# Fitting an antibody to an Imm33 domain

The target is an Actinomycetes Imm33 domain-containing immunity protein: MTDEDWPLLRKRVFVSRRSHEQGLRPGYVYREHPDDDRDSGWRALVGDETDREVDDPTNVLLQDLGFLLGRWPELRPVLETDPLNGSWAWDQRTGRYSRLPAE

The starting binder is an antibody Fv: VH: EVQLVESGGGLVKPGGSLRLSCAASGFTVGDYAMHWVRQAPGKGLEWVSSIGTSSDLKYYADSVKGRFTISRDNSGNSLFLQMNSLRVEDTAVYYCARLAWKLRRRPGGPPKDNWGQGTLVTVSS VL: QSVLTQTPSASGTPGQRVTISCSGSRSDDRIYVEYWFQQFPGAAPQLLIYRSDERASGVPARFSGSKSDTSASLAISGLRSEDEAHYYCAAYDLFEQRTVFGGGTKVTVL

Structure prediction before any mutation:
């Protein structure tokens, strides 16, 4: 499946402002129920945000999911699994995302 | 115990100015996004302004943009709303709030939701 | 700009179920409502529901939220006289960086 044929990539993702402004890799990526039909449901955080950071909506940007994948191609296997309520962390040692255990 | 206490409301003529204050206790105001929400007599809630954890990130409703300025003073643990060029339609009770936000890590508990008692601003000739 | 359209009033007798609806739109998109607030006369609003269907701390189980593709609903089962209040739906519009409220629903207990 090519990127042009993948409808999910036209949907939006919430991305950490720090990731956008500082070029930081999304180290913690998870999916929740979409907010609307253009929302992919994916959320991409740096991974070290405090509770107060995540409570502040001005610390988050909307981007196209395809743009995020273009910057961070290692996200492709994560996005292909499409697991609602799943979460993933960047593993610097392997250069891949690893799925986190359910709580 | 979390508390938000607004002050600075009153009667003012159109074109006048007022400065609203919101004293916070039980949390550090600089650590959270903070909001002003108003409610005209007998009407619904209307969002007015927000300030992010970065004080450079300030947002305003179109109806108040250019006239109102949100700010905060971390040393006094206070939020402010400077209201200039007041109009009759600005008449409302003004609430200071720490509002809920949806983008939390999973799993997460209930969001914080704290409101003050409100302060009345009346703009009348 | 985002607009939340809300049932203006609802009523019931004690013990009945009352349902309030809310739908949100932005010019080229729909916005799904995720918050409900309760407001008694002379008091500030209080959060009832977040994430469309989760109850805030201390909210009785007779309050429930739900969401469809086009609208959100707040239901009050086992209606009680103390439920007489105004109820507001709300959403955060990330594109505009603003909170949006519905116009409010007055619930009357007959």
């Amino acid at each position: 499946m090519t990127d042009e044929d993948w409808p999910l990539l036209r949907k939006r993702v919430f991305v950490s402002r720090r990731s956008h402004e500082q070029g930081l890799r999304p180290g913690y990526v998870y999916r929740e129920h979409p907010d609307d039909d253009r929302d992919s449901g994916w959320r991409a955080l740096v991974g070290d945000e405090t509770d107060r950071e995540v409570d502040d909506p001005t610390n988050v940007l909307l981007q196209d999911l395809g743009f995020l994948l273009g910057r961070w191609p290692e996200l492709r296997p994560v996005l292909e699994t499409d697991p609602l309520n799943g979460s993933w962390a960047w593993d610097q040692r392997t250069g891949r995302y690893s799925r986190l255990p359910a709580e | 115990e979390v508390q938000l206490v607004e002050s600075g409301g009153g009667l003012v003529k159109p074109g006048g100015s007022l400065r609203l204050s919101c004293a916070a206790s039980g949390f550090t105001v600089g650590d959270y996004a903070m909001h002003w929400v108003r409610q005209a007599p007998g009407k619904g809630l209307e969002w007015v302004s927000s300030i992010g954890t970065s004080s450079d990130l300030k947002y305003y409703a179109d109806s108040v943009k250019g006239r109102f300025t949100i700010s905060r003073d971390n040393s006094g643990n206070s939020l402010f709303l400077q209201m200039n060029s007041l109009r009759v339609e600005d008449t409302a009770v003004y609430y200071c709030a720490r509002l809920a936000w949806k983008l939390r890590r999973r799993p997460g508990g209930p969001p914080k939701d704290n409101w003050g008692q409100g302060t009345l601003v009346t703009v009348s000739s | 700009q985002s607009v939340l359209t809300q049932t203006p009033s609802a009523s019931g007798t004690p013990g009945q179920r009352v349902t309030i609806s809310c739908s949100g739109s932005r010019s080229d998109d729909r916005i799904y409502v995720e918050y409900w607030f309760q407001q008694f006369p002379g008091a500030a609003p209080q959060l009832l529901i977040y994430r469309s269907d989760e109850r805030a701390s201390g909210v009785p189980a007779r309050f429930s939220g739900s969401k469809s593709d086009t609208s959100a609903s707040l239901a009050i089962s086992g209606l009680r006289s103390e439920d007489e209040a105004h109820y507001y739906c709300a959403a955060y519009d990330l594109f505009e960086q603003r909170t949006v409220f519905g116009g409010g629903t007055k619930v009357t207990v007959l």

The site includes an acidic loop (target E32 to D39), a hydrophobic patch (target F14, V60 and L62) and a helix running into a loop (target D51 to N59). Binder residues are marked heavy or light and numbered sequentially along each chain. All structures and outcomes here are computed, not measured. Each design is built from and compared with the baseline, the best so far.

## The light CDR3 loop and its surroundings

Problem: Say whether heavy P107R with light V33K/Q97R raises predicted binding.

Solution: It does, and this becomes the baseline. Light V33 has no stable partner, whereas lysine forms a salt bridge with target D35. Light R97 hydrogen-bonds to the backbone of target P57 and V60, which glutamine only grazes. Heavy 107 stays free, while other binder arginines gain bridges to target D35 and D51. Positive charge plausibly suits this acidic surface, though no change is tested alone.

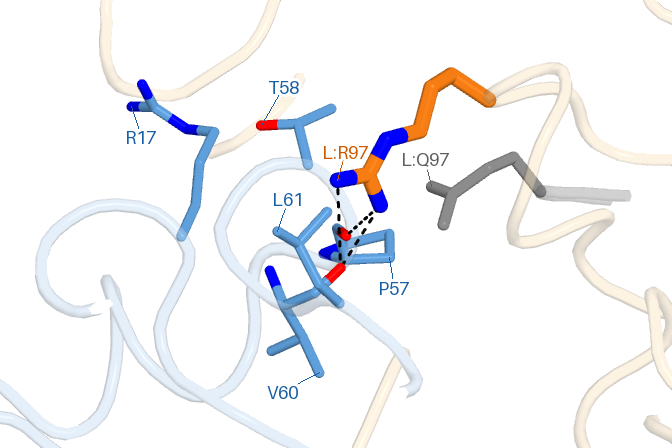
Light Q97R, old side chain gray and new orange, is shown with target P57, T58 and V60 in blue. Throughout, dashed lines are the polar contacts of just the one model drawn; the discussion ignores those that don't recur across predictions.

Problem: Is heavy Y32W with light Y92R/R97K expected to enhance or reduce affinity?

Solution: It is expected to reduce it, so the baseline stays. Heavy 32 still rests against target R52, and light 92 against P57. Light K97 keeps the backbone bond to target V60 but loses P57 and T58, perhaps because lysine cannot spread hydrogen bonds as widely as arginine.

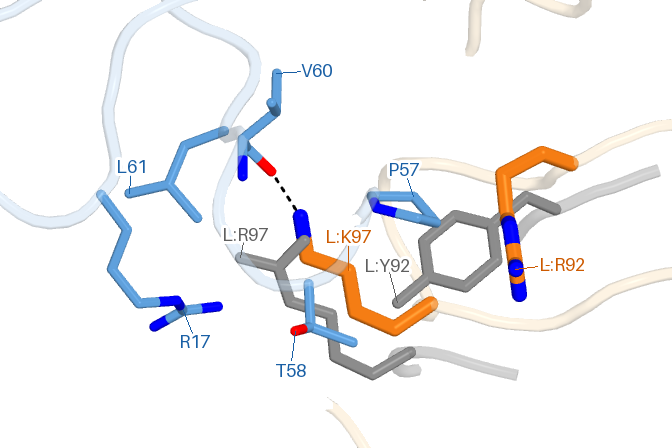
Light Y92R/R97K is shown beside target P57, T58 and V60.

Problem: What is the expected outcome of heavy K102R with light L94I?

Solution: Probably diminished binding, and neither change is kept. Heavy R102 gains a salt bridge to target D55, and light I94 adds target V60 and L61 to its packing. However, heavy W101 leaves target D55 and heavy R104 loses its bridge to D51, which may outweigh the gains.

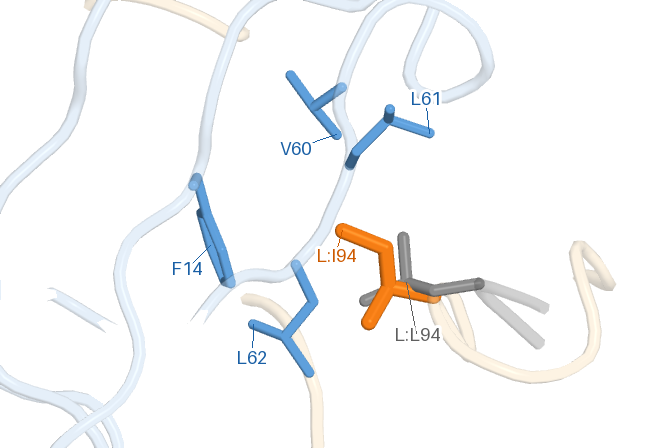
Light L94I is shown with target F14, V60, L61 and L62.

## The heavy loops along the target helix

Problem: Say whether heavy L57K/W101F/R105E raises predicted binding.

Solution: It doesn't; it lowers it sharply, and the baseline stands. In the baseline, heavy L57 touches target R17, heavy W101 covers D55 to P57, and heavy R105 pairs with D35. The variant has no reliable pose, but repulsion is plausible, with lysine near target R17 and glutamate near D35.

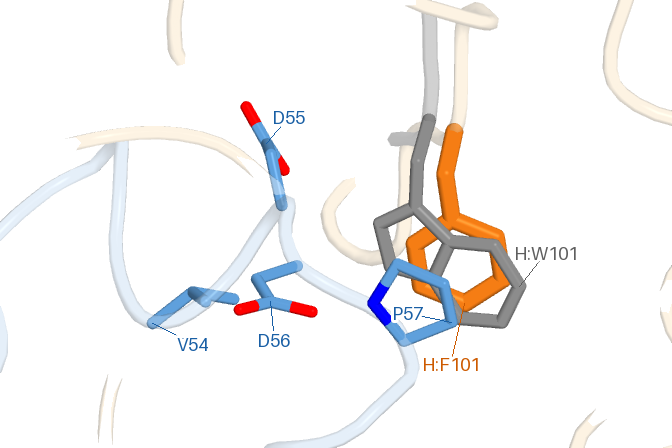
Heavy W101F is shown near target D55, D56 and P57.

Problem: Should heavy D31H/Y32L/R107Y with light S27Q enhance or reduce predicted affinity?

Solution: A large reduction is expected, and the changes are dropped. Baseline heavy D31 and Y32 hold target R52 through charge and packing, while heavy R107 and light S27 hardly engage. The variant cannot be placed with confidence, so a lost grip on target R52 is only an inference.

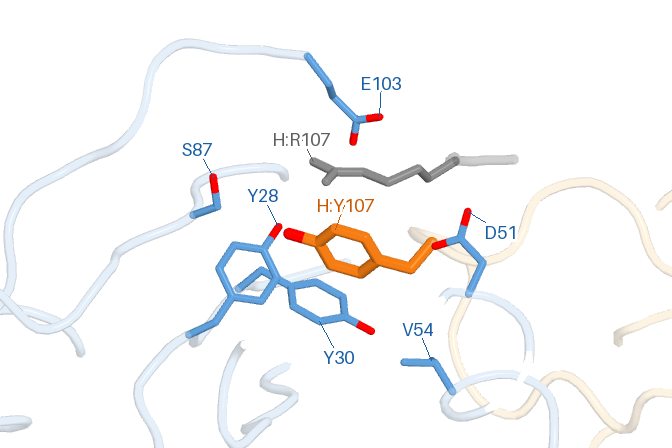
Heavy R107Y is overlaid on the baseline pose near target Y28, Y30 and D51.

Problem: What is the expected outcome of heavy Y32I/L103T with light Y92N/R97T?

Solution: Probably much weaker binding, so the baseline holds. Each change shrinks a contacting side chain: heavy Y32 on target R52, heavy L103 on F14 and V54, and light Y92 and R97 around P57. Lost packing and hydrogen bonding are likely, though no dependable structure shows this.

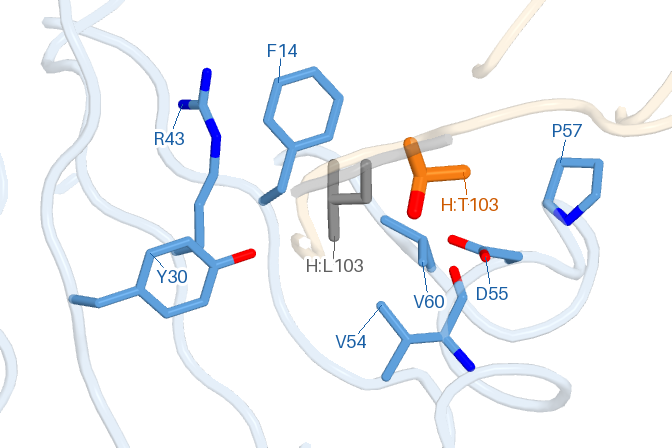
Heavy L103T is overlaid on the baseline pose among target F14, V54 and V60.

Problem: Say whether heavy G52R with light S27M raises predicted binding.

Solution: It doesn't; the prediction falls steeply, and both are discarded. Heavy G52 lies just against target D56 and T58, and light S27 brushes R38. Arginine may be too bulky for the glycine's place, although the new pose is uncertain.

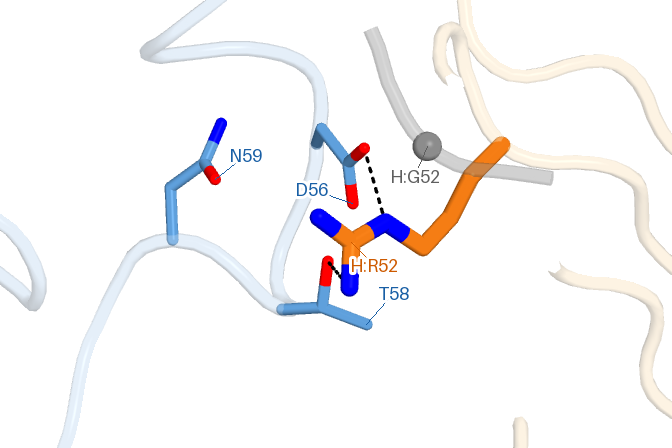
Heavy G52R is shown beside target D56, T58 and N59.

## Around target F14 and P57

Problem: Is heavy L57R/W101F with light K33R expected to be affinity-enhancing or affinity-reducing?

Solution: It is expected to be strongly reducing, and the baseline remains. The original side chains meet target R17, D55 to P57, and D35, respectively. Heavy R57 could repel target R17, but without a trustworthy pose the cause stays open.

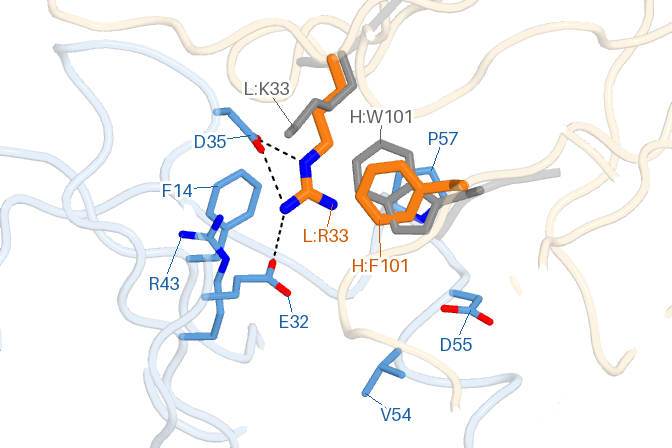
Heavy W101F and light K33R are shown with target F14, D35, D55 and P57.

Problem: What is the expected outcome of heavy A33S/G52D/L103F/R105K?

Solution: Probably greatly diminished binding, and nothing carries forward. Baseline heavy A33 and G52 skim target D56, heavy L103 lies on F14 and V54, and heavy R105 bridges to D35. No clear pose emerges. Aspartate near target D56 may be repelled, and phenylalanine may crowd the leucine's site.

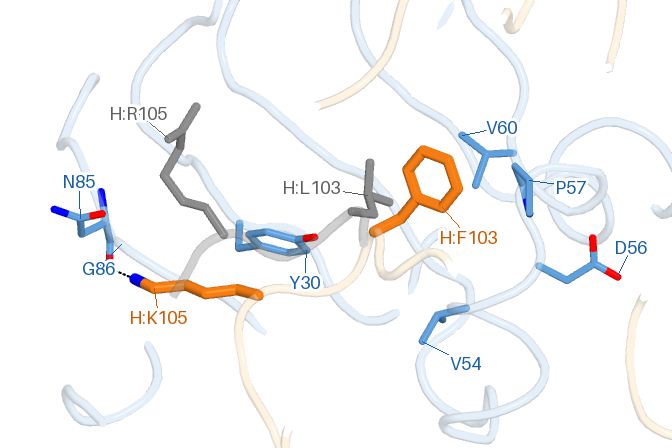
Heavy L103F/R105K is shown with target Y30, V54 and V60.

Problem: Say whether heavy D31N/L103Y raises predicted binding.

Solution: It doesn't; it lowers it greatly, leaving the baseline in place. Asparagine lacks the charge that pairs heavy D31 with target R52, and tyrosine is larger and more polar than the leucine against target F14 and V54. Either could matter, and the modelled complex is too uncertain to separate them.

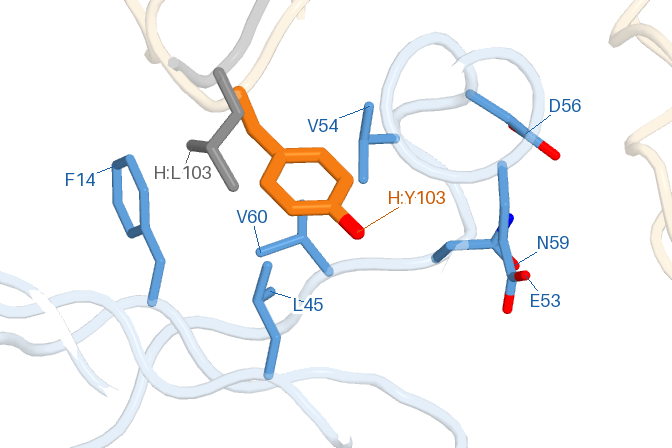
Heavy L103Y is shown among target F14, L45, V54 and V60.

Problem: Is heavy Y59L with light D29Y/R97Y expected to enhance or reduce affinity?

Solution: It is expected to reduce it, and the design is set aside. Heavy 59 still touches target T58. Light 29 trades its salt bridge with target R12 for a hydrogen bond and packing with R38, while light 97 exchanges its backbone bonds for packing on target L61. Heavy W101 and L103 also lose some packing. The new contacts apparently fail to repay the old.

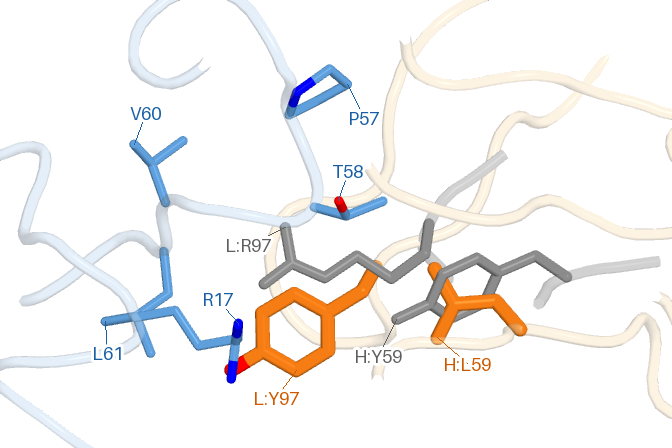
Light R97Y and heavy Y59L are shown with target P57, T58, V60 and L61.

Problem: What is the expected outcome of heavy W101K with light R26W?

Solution: Probably far weaker binding, so neither is kept. Heavy K101 bridges to target D55 and reaches D51 and V54, but gives up P57. Light 26 loses its faint contact with the acidic loop. The binder shifts, separating heavy T53, L57 and Y59 from target N59, R17 and T58, respectively. A ring against target P57 may help hold the pose.

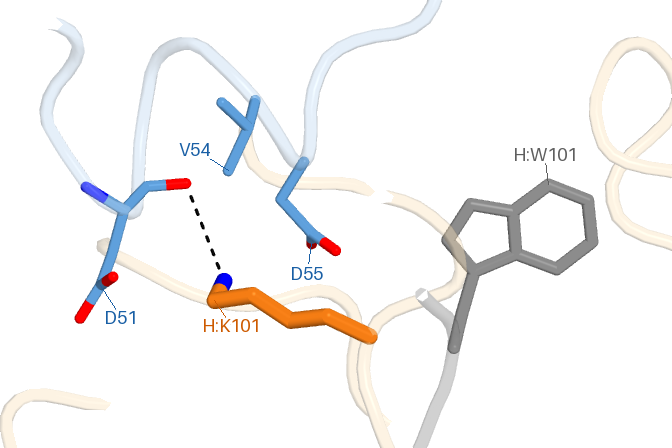
Heavy W101K is shown near target D51, V54 and D55, with the old binder overlaid on the new pose.

## The acidic loop and the centre of the site

Problem: Say whether heavy G52A/L103G with light Y32K/K33R raises predicted binding.

Solution: It doesn't; a large drop is predicted, and the baseline stays. Heavy A52 gains target T58, light K32 grazes D36, and light R33 adds F14 and E32 while nearing the like-charged R43. Heavy G103 makes a backbone bond to target D55 but has no side chain to cover F14 and V54, and heavy R105 loses its D35 bridge. These losses may dominate.

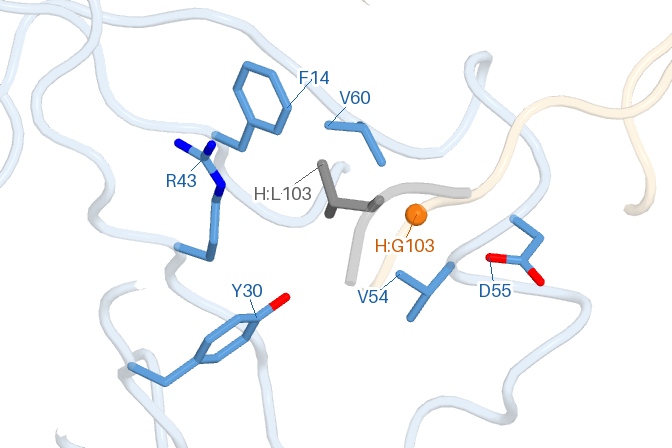
Heavy L103G is shown with target F14, V54 and D55.

Problem: Should heavy Y32T/W101Y with light D29E/R97M enhance or reduce predicted affinity?

Solution: A steep reduction is expected, and the changes are dropped. The replaced residues contact target R52, R12 and the stretch around P57. Methionine cannot donate the hydrogen bonds that light R97 gives the target backbone, but with no reliable pose, that is only one candidate cause.

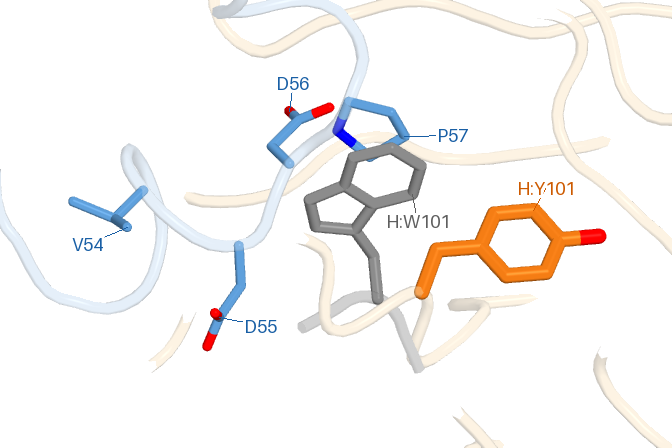
Heavy W101Y is shown beside target D55, D56 and P57.

Problem: What is the expected outcome of heavy T53R/R105D/R106S?

Solution: Probably much diminished binding, so the baseline holds. Heavy T53 hydrogen-bonds to target D56 and N59, heavy R105 pairs with D35, and heavy R106 is peripheral. The variant's placement is unresolved, but arginine may overfill the threonine's space, and aspartate would face an acidic loop.

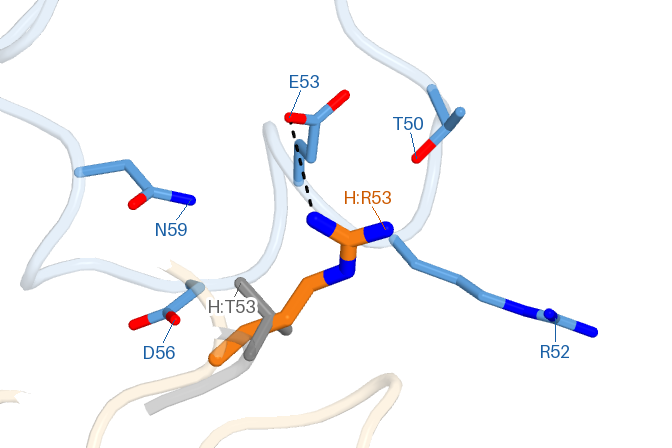
Heavy T53R is shown near target R52, D56 and N59.

Problem: Say whether heavy G109S with light K33R raises predicted binding.

Solution: It does, by a large margin, and this becomes the baseline. Light R33 keeps the target D35 bridge and adds packing on F14, despite nearby R43. Heavy K102 gains a bridge to target D55, heavy L103 reaches L45, and light I31 meets D35, although heavy W101 loses D56 and heavy R104 its D51 bridge. Heavy 109 makes no lasting contact either way, but could influence loop shape. Light K33R also appears in rejected designs, so its companions seem to matter.

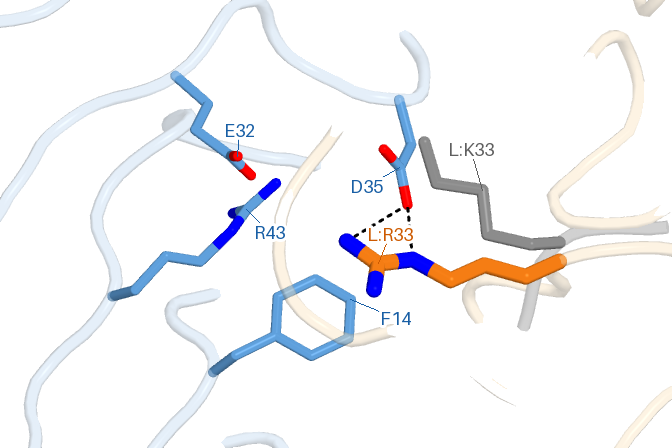
Light K33R is shown with target F14, E32, D35 and R43.

Problem: Is heavy W101F with light R30N/R33K/L94Y expected to enhance or reduce affinity?

Solution: It is expected to enhance it, and all are kept. Heavy F101 retains target P57 while releasing D55 and V60. Light N30 bonds through its backbone to target R38, which the arginine only brushes and may repel. Light K33 keeps target F14 and D35, and light Y94 covers the same patch as leucine. Light R26 gains a bridge to target D37, as light K67 loses one to D36. No single change can take the credit, but heavy F101 is evidently tolerated here.

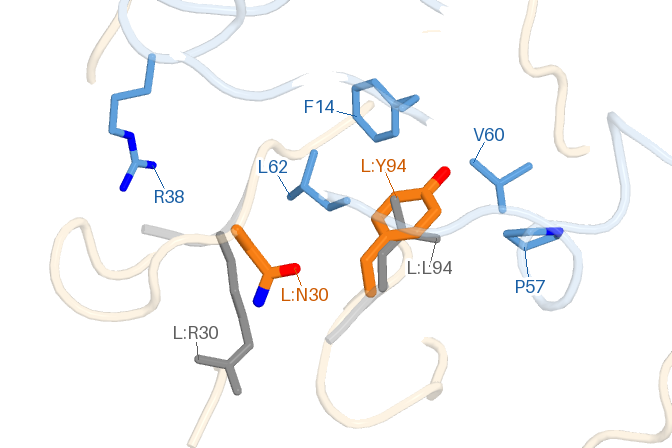
Light R30N/L94Y is shown with target F14, R38, P57, V60 and L62.

## The whole interface

This last design is the best overall, with predicted binding far above the start: VH: EVQLVESGGGLVKPGGSLRLSCAASGFTVGDYAMHWVRQAPGKGLEWVSSIGTSSDLKYYADSVKGRFTISRDNSGNSLFLQMNSLRVEDTAVYYCARLAFKLRRRRGSPPKDNWGQGTLVTVSS VL: QSVLTQTPSASGTPGQRVTISCSGSRSDDNIYKEYWFQQFPGAAPQLLIYRSDERASGVPARFSGSKSDTSASLAISGLRSEDEAHYYCAAYDYFERRTVFGGGTKVTVL

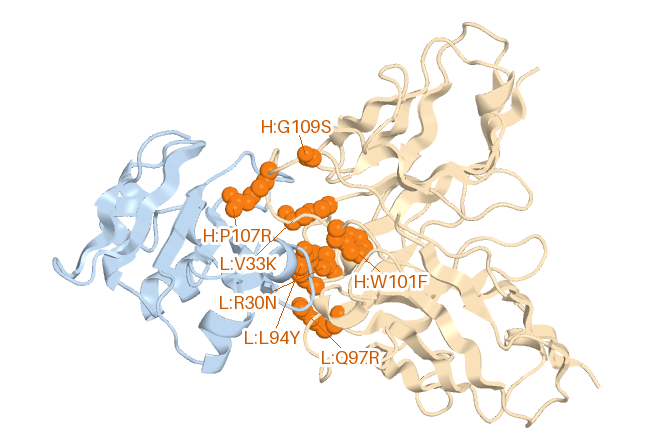
The final complex shows the target in pale blue, the binder in pale orange and side chains changed from the start as orange spheres.

The predictions favor a hydrophobic centre: leucine at heavy 103 against target F14, V54 and V60, tryptophan or phenylalanine at heavy 101 and tyrosine at light 92 against P57, and leucine or tyrosine at light 94 over F14 and L62. Light I31 and F95 extend this packing.

Around it, they favor locally matched charges. Heavy R105, light R51 and lysine or arginine at light 33 meet target D35, while heavy K102 and R107 meet target D55 and D51. Aspartates at heavy 31 and light 29 answer target R52 and R12, with heavy Y32 also holding R52. Heavy T53 and light R97 supply hydrogen bonds along target D56 to V60.

Because changes always come in groups, the cautions are inferences. The predictions argue against acids at heavy 105, bases at heavy 57 or 101, added bulk at heavy 52 or 53, and replacing heavy Y32, heavy L103 or light R97.